# Side-chain swaps in a minibinder against thioredoxin

The target is thioredoxin from Porphyromonas.

Target sequence: MAFEFTDANFDEHLKSGKAMVVDLWAQWCGPCRMVSPMIDEFAKQYDAEQVLIGKMDVDANTEIPTRYGVISIPTILFIKDGEVVERKVGAQPKDKLKEAIDALISK

Starting binder: NKRIKKKMLEEFAKKLEEEDGEKIREKDEEAYEKFMEALRELREADVEDIEGLKRIFKRLIDVYRRAGMDNLSNLEADAKFLIKRFQQ

In silico complex, binder last:
């Protein structure tokens, strides 16, 4: 449902300049379970051509989390034109996530 | 990279202090003293001493448990994340 970001595919999307929402999570992370369904729902609601909404499993992928200095999960990165414009650390209310996504795509 | 890992620990200690320090002190002053000592040890830790880091995180978890912190599960997840990352 949500796009699966990996160390291998991340940079091609980053270089495109596309708006990206990246949920950094792990299966053993209890608080991540509060965020994950919201990300799946948003991935269905927004046009993938406008914003690529997905998740990255930090157990399987170490390069990207290290590059962005991730020290806590869940962390959600909001990226536009190859730059992180906002990050949300910890579980977030759905309204706050939607607000951040809308801001990301409005330019 | 040792410099990146050291920065991660410094930022994590800062995060815990800013988010939780006052709450812990309000609940249990002795727990607060242990909290601040554990954060100091975390900032000074040898990033390659995984067992040392686990001991520091265990002390932090014990502090949160003693203080009755609502976000203990978040701390446990973060500790596990950082340990797993540093074992690479």
């Amino acid at each position: 449902m949500a796009f699966e970001f990996t160390d291998a595919n991340f940079d091609e999307h980053l270089k495109s300049g596309k708006a990206m929402v990246v949920d950094l999570w792990a299966q053993w992370c209890g608080p991540c379970r509060m965020v994950s369904p919201m990300i799946d729902e948003f991935a269905k609601q927004y046009d993938a051509e406008q914003v690529l909404i997905g998740k990255m499993d930090v157990d399987a992928n170490t390069e990207i989390p290290t590059r962005y200095g991730v020290i806590s999960i869940p962390t959600i990165l909001f990226i536009k034109d190859g730059e992180v414009v906002e990050r949300k650390v910890g579980a977030q209310p759905k309204d706050k996530l939607k607000e951040a996504i809308d801001a990301l795509i409005s330019k | 990279n040792k410099r990146i890992k050291k920065k991660m620990l410094e930022e994590f200690a800062k995060k815990l202090e800013e988010e939780d320090g006052e709450k812990i002190r309000e609940k249990d002053e002795e727990a607060y003293e242990k909290f601040m000592e554990a954060l100091r040890e975390l900032r000074e830790a040898d990033v390659e001493d995984i067992e040392g880091l686990k001991r520091i995180f265990k002390r932090l978890i014990d502090v949160y448990r003693r203080a009755g912190m609502d976000n203990l599960s978040n701390l446990e997840a973060d500790a596990k994340f950082l340990i797993k990352r540093f074992q690479q």

All structures and binding effects described here came from computation rather than measurement.

## Design 1: Glu11Asp, Leu82Val, Arg85Phe

The starting binder served as the first baseline. Its Glu11, on helix 1, grazed the target's Gly69 and Ile71. On helix 4, Leu82 lay against Ile71 and Arg85 hydrogen-bonded to the target's Thr66.

Computed binding went down sharply, and the swaps were dropped. No reliable pose emerged. The shorter valine may have fallen short of Ile71, but its effect could not be separated from the others.

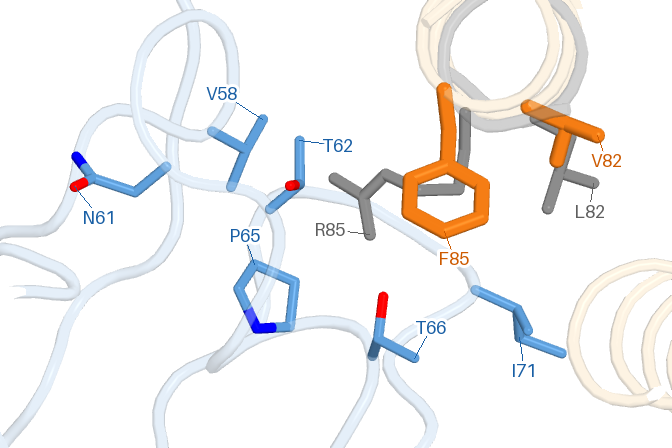
Arg85Phe and Leu82Val near the target's Thr62, Thr66 and Ile71, with old side chains in gray, new ones in orange and target residues in blue. The close-ups each come from a single predicted structure, whose polar contacts are dashed; the text goes by what most predictions agree on, which may be fewer bonds.

## Design 2: Phe12Asp, Lys80Ser, Arg85Val

In the baseline, Phe12 rested on the target's Ile71, Lys80 lay along its Trp28, and Arg85 bonded to its Thr66.

This combination was predicted to be very damaging, leaving the binder's placement uncertain. Aspartate offers a greasy isoleucine little, and serine is too short to cover much of a tryptophan, so either could have contributed.

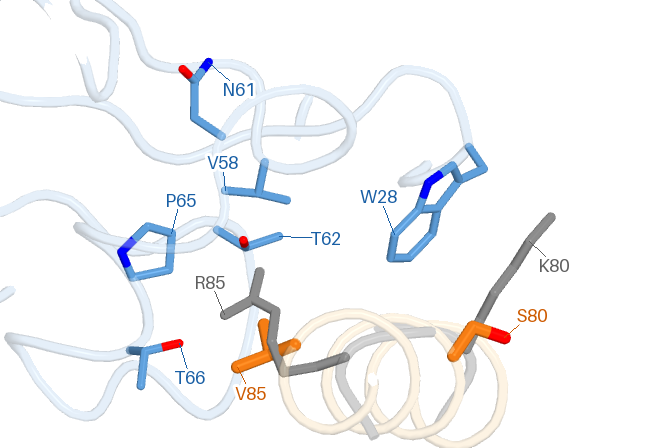
Arg85Val and Lys80Ser, with the target's Trp28, Thr62 and Thr66.

## Design 3: Glu11Met, Asp78Val, Arg85Asn

Asp78, on helix 4, sat against the target's Ser72 and hydrogen-bonded both to it and to the backbone of Ile73. It was swapped along with the peripheral Glu11 and with Arg85, the partner of the target's Thr66.

Computed binding went down a long way, with no dependable pose. A valine side chain cannot form hydrogen bonds, which made position 78 a plausible, though unproven, culprit.

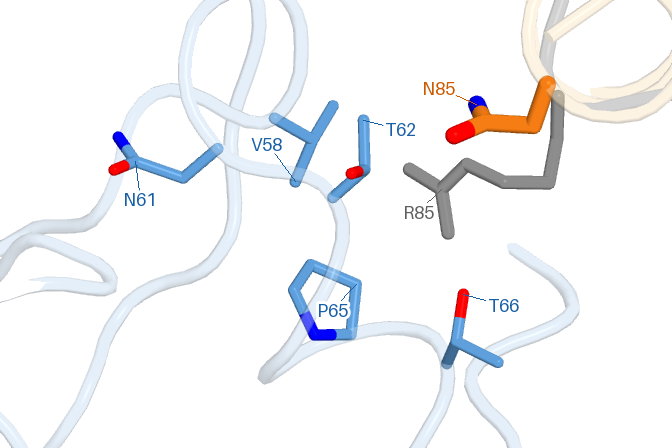
Arg85Asn overlaid on the baseline's pose, near the target's Thr62, Pro65 and Thr66.

## Design 4: Lys15Trp, Lys84Leu, Arg85Thr

Lys15, on helix 1, only brushed the target's Ile71, Ser72 and Val89. Lys84 leaned on the target's Trp28, while Arg85 reached its Thr66.

Together, the swaps were predicted to be highly damaging, and the complex could not be modelled with confidence. A bulky tryptophan might have crowded the interface edge, or leucine might have lacked the reach of Lys84.

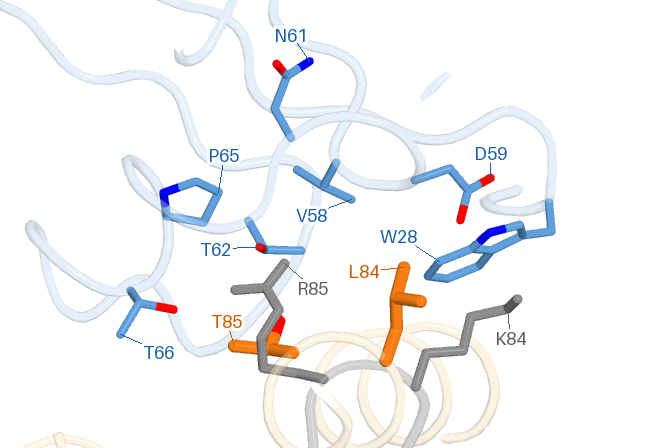
Arg85Thr and Lys84Leu beside the target's Trp28, Asp59 and Thr66.

## Design 5: Lys15Arg, Asn74Lys, Leu82Glu

Lys15 and Asn74 made only glancing contacts, the latter from helix 4 to the target's Pro31. Leu82 was more firmly engaged, against the target's Ile71.

Again computed binding went down steeply, and no trustworthy pose was found. Placing a charged glutamate against a hydrocarbon side chain was probably costly, although the other swaps may have added to the loss.

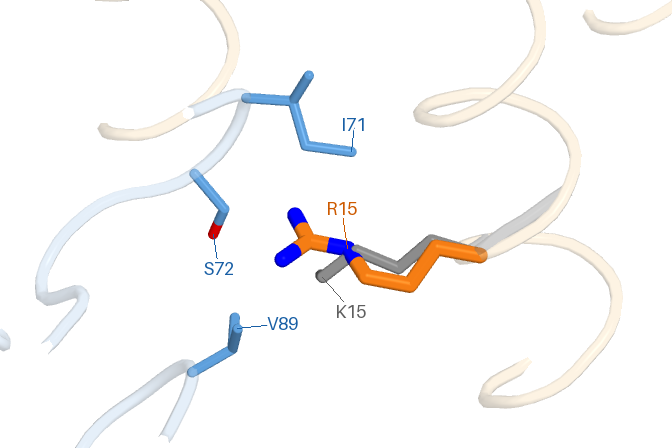
Lys15Arg superimposed on the baseline's pose, with the target's Ile71, Ser72 and Val89.

## Design 6: Lys80Arg

Here only Lys80 changed, a residue that had lain against the ring of the target's Trp28.

The swap was predicted to be damaging, and the pose was uncertain. Arginine keeps the positive charge and often stacks well on tryptophan, so the contacts offered no clear explanation.

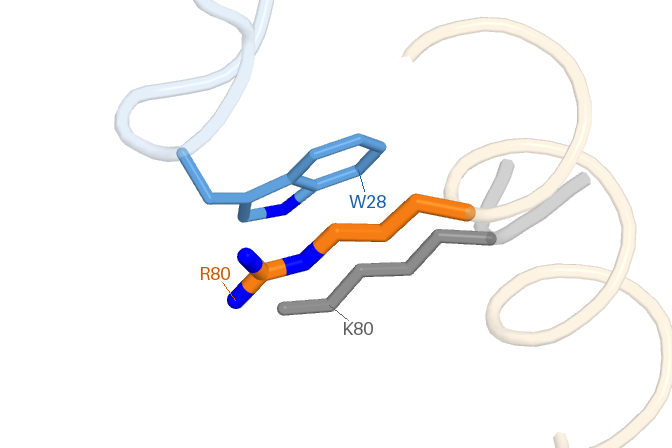
Lys80Arg next to the target's Trp28.

## Design 7: Glu11Phe, Asn74Asp

Both original residues sat at the fringe, Glu11 near the target's Gly69 and Ile71, and Asn74 near its Pro31.

Computed binding went down markedly, without a credible pose. Such light contacts did not account for so large a loss, though added bulk at 11 or a new negative charge at 74 may have fitted poorly.

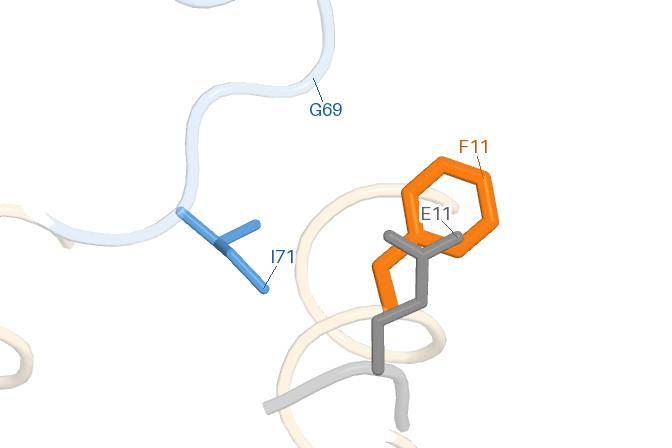
Glu11Phe with the target's Gly69 and Ile71.

## Design 8: Leu82Ile

Leu82, which pressed on the target's Ile71, was exchanged for its isomer.

Even this was predicted to be damaging, and the binder had no well-defined placement. Isoleucine, like the valine in design 1, branches close to the backbone and suits helices less well than leucine. Shape therefore seemed to matter here as well as hydrophobicity.

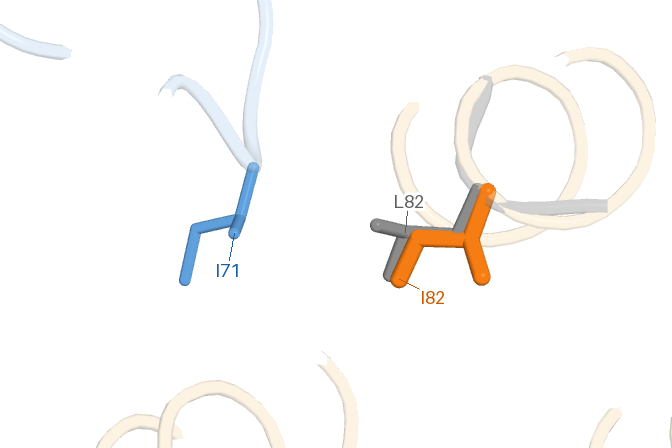
Leu82Ile against the target's Ile71.

## Design 9: Lys15Gly, Ser73Thr

Lys15 skimmed the target's Ile71, Ser72 and Val89, and the binder's Ser73, on helix 4, skimmed the target's Pro31.

Computed binding went down, leaving no convincing pose. Neither residue had much contact to lose, but glycine and threonine are both poor helix formers and may have unsettled the binder itself.

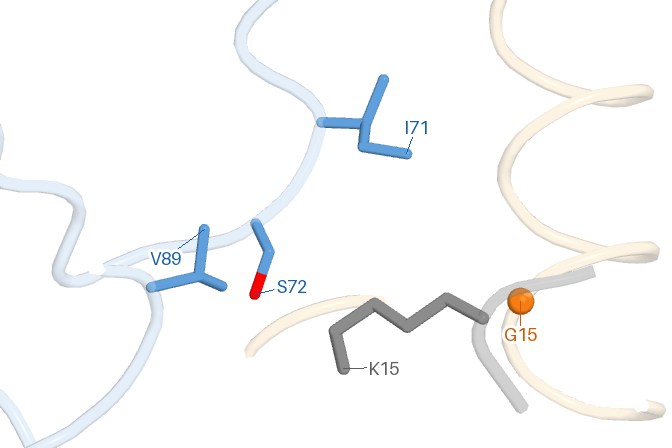
Lys15Gly near the target's Ile71, Ser72 and Val89.

## Design 10: Phe12Tyr, Asp78Gln

Phe12 covered part of the target's Ile71, while Asp78 made hydrogen bonds to its Ser72 and the backbone of its Ile73.

The pair was predicted to be severely damaging, and no reliable complex resulted. Glutamine is longer than aspartate and uncharged, so it may have been unable to reproduce those bonds.

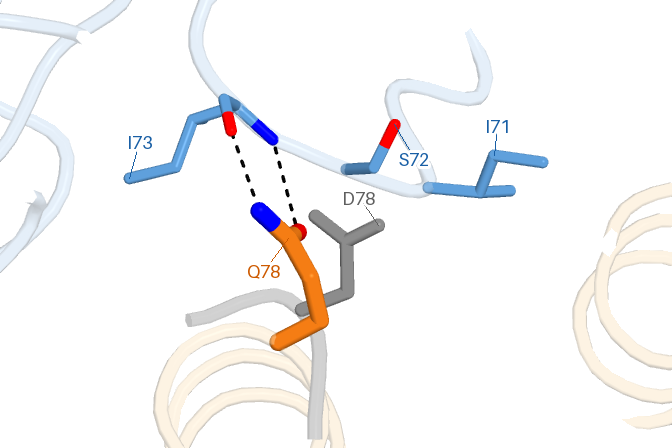
Asp78Gln facing the target's Ile71, Ser72 and Ile73.

## Design 11: Phe81Ile

From helix 4, Phe81 nestled among the target's Val58, Val70, Ile71 and Ile73.

With this swap alone, computed binding went down heavily and the pose was unresolved. Isoleucine is hydrophobic too, but it probably could not fill this patch as a broad, flat ring did.

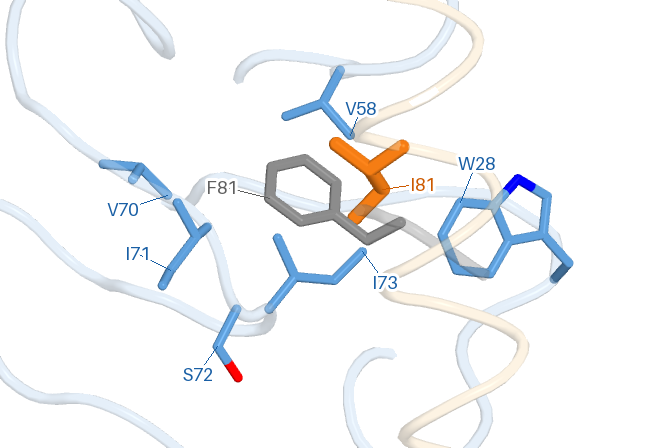
Phe81Ile among the target's Val58, Val70, Ile71 and Ile73.

## Design 12: Ala77Gly

Ala77, on helix 4, lightly touched the target's Trp28, Cys29 and Pro31.

Removing its methyl group was predicted to be very damaging, with no secure pose. Glycine may have loosened the main binding helix, left a small gap against the target, or both.

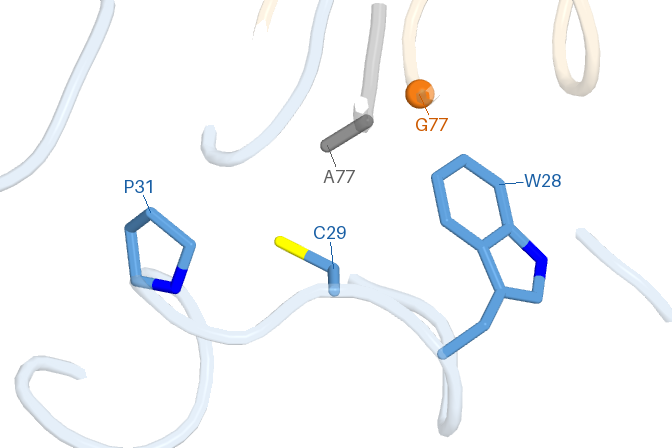
Ala77Gly beside the target's Trp28, Cys29 and Pro31.

## Design 13: Phe12Tyr

This time Phe12, the helix 1 ring resting on the target's Ile71, was swapped by itself.

Computed binding went up substantially, and this became the new baseline. Tyr12 lay on Ile71 just as phenylalanine had, so the contacts did not explain the gain. The result did suggest that Asp78Gln had caused the loss in design 10.

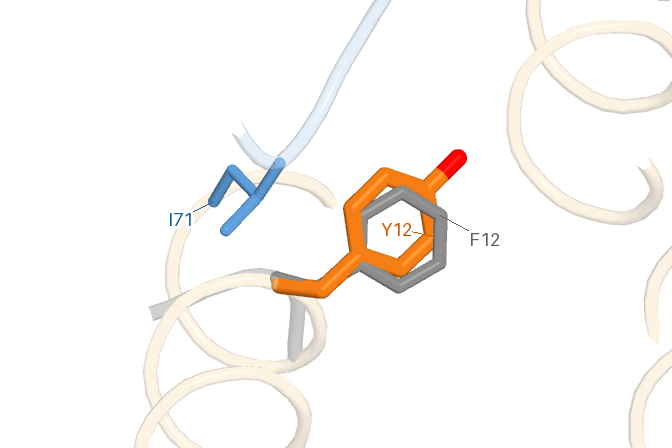
Phe12Tyr at the target's Ile71.

## Design 14: Glu11Ala, Asn74Gln

In the Tyr12 baseline, Glu11 was just within reach of the target's Ile71, and Asn74 of its Pro31.

These swaps were predicted to be advantageous, and both were carried forward. Ala11 remained marginal, but Gln74 settled against Pro31 and hydrogen-bonded to the backbone of the target's Ile73. Glutamine's extra methylene probably gave its amide the necessary reach, although helix-friendly alanine may also have helped.

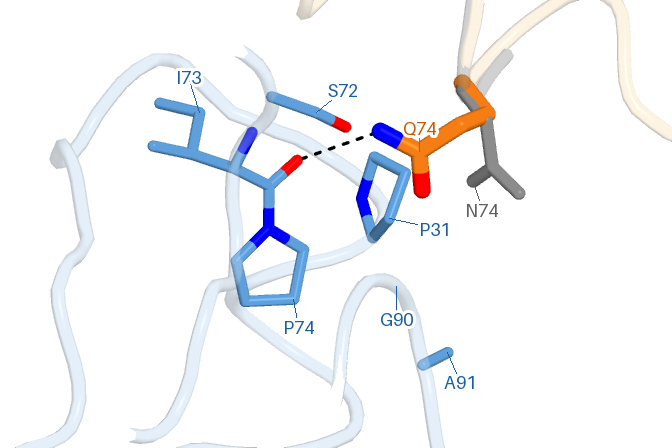
Asn74Gln with the target's Pro31, Ser72, Ile73 and Pro74.

## Design 15: Lys5Tyr, Phe81Tyr, Arg85Leu

Lys5, on helix 1, had no lasting contact with the target. Phe81 occupied the target's patch of Val58, Val70, Ile71 and Ile73, and Arg85 lay on its Thr62 while hydrogen-bonding to Thr66.

Computed binding went up, and all three swaps joined the baseline. Tyr81 kept the old ring's contacts, added the target's Pro65 and hydrogen-bonded to the backbone of Val70, presumably through its hydroxyl. Leu85 stayed on Thr62 but gave up the bond to Thr66, which Tyr5 now leaned against. The binder's Met8 and Gln88 also picked up contacts with the target's Gly69 and Thr62, respectively.

No single swap could be credited, but the arginine's hydrogen bond was evidently dispensable in this setting.

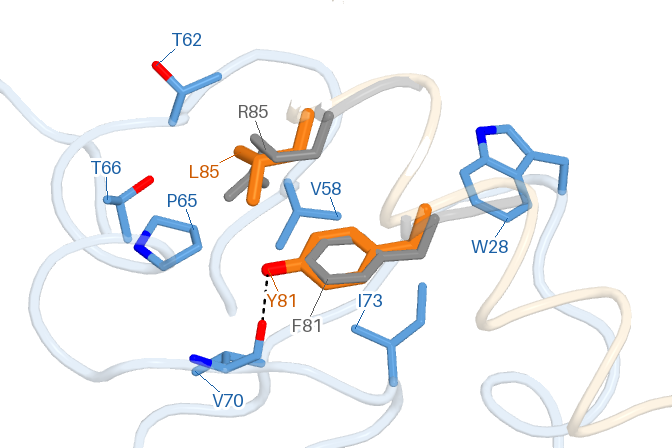
Phe81Tyr and Arg85Leu with the target's Val58, Thr62, Pro65, Thr66 and Val70.

## Design 16: Tyr12Phe, Tyr81Lys

Tyr12 sat on the target's Ile71, and Tyr81 filled the adjoining hydrophobic patch while bonding to the backbone of the target's Val70.

Replacing both was predicted to be strongly damaging, and the binder lost its clear placement. The first swap undid the gain of design 13, and the second put a flexible, charged chain where a ring had been. Both probably contributed.

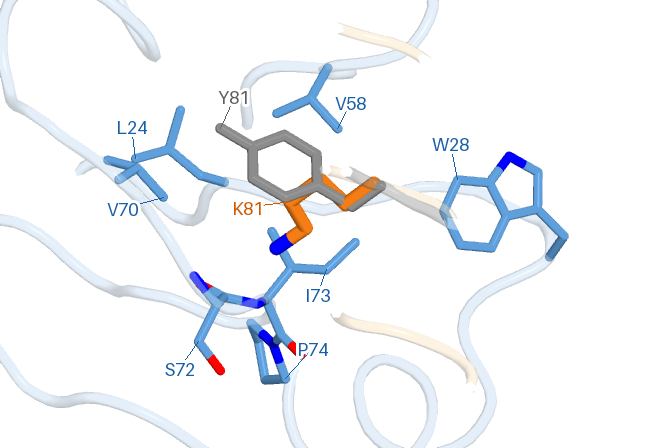
Tyr81Lys laid over the baseline's pose, near the target's Val58, Val70 and Ile73.

## Design 17: Lys80Glu

This swap reversed the charge at position 80, where lysine ran alongside the target's Trp28.

It was predicted to be tolerated, with computed binding about level, so the baseline kept its lysine. Glu80 still lay against Trp28, suggesting that the contact relied on the side chain's hydrocarbon stem more than its charge.

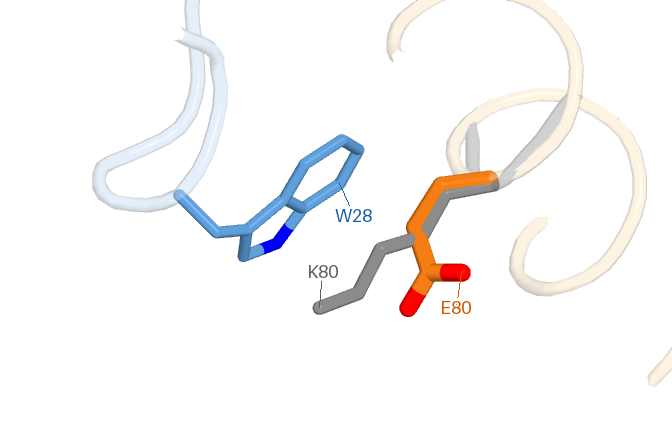
Lys80Glu alongside the target's Trp28.

## The final binder

Design 15 was the best overall, with a confidently modelled interface and computed binding far above that of the start. It carried Lys5Tyr, Glu11Ala, Phe12Tyr, Asn74Gln, Phe81Tyr and Arg85Leu.

Final sequence: NKRIYKKMLEAYAKKLEEEDGEKIREKDEEAYEKFMEALRELREADVEDIEGLKRIFKRLIDVYRRAGMDNLSQLEADAKYLIKLFQQ

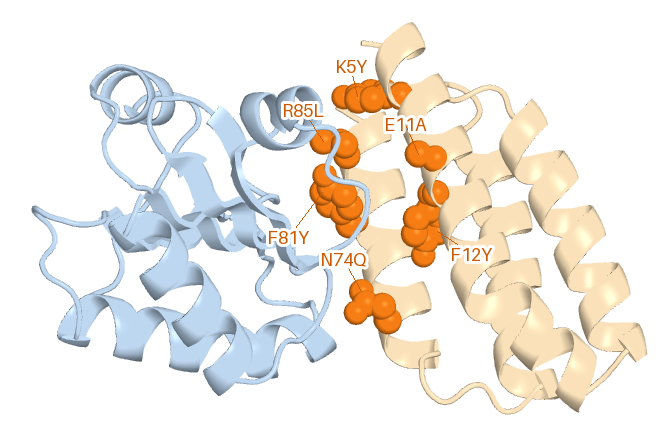
The whole final complex, with the target in pale blue, the binder in pale orange and the changed side chains as orange spheres.

## What this target wants

The predictions favored an aromatic ring at binder position 81, set into the target's patch around Val58, Val70 and Ile73, with tyrosine adding a backbone hydrogen bond. They also favored surrounding the target's Ile71 with Met8, Tyr12 and Leu82. Beside this core, Asp78 and Gln74 supplied hydrogen bonds to the backbone of the target's Ile73, and Asp78 also held its Ser72.

At the edges, the favored design laid the long side chains of Lys80 and Lys84 on the target's Trp28, with Lys84 forming a salt bridge to its Asp59. Glutamate also served at 80. Ile4 and Tyr5 covered the target's Thr66, while Leu85 and Gln88 covered its Thr62.

The predictions argued against losing the ring at 81, replacing Asp78, or introducing isoleucine at 82, arginine at 80 or glycine at 77. Residues seen only in losing combinations deserve less suspicion, since Tyr12 first appeared in one of those.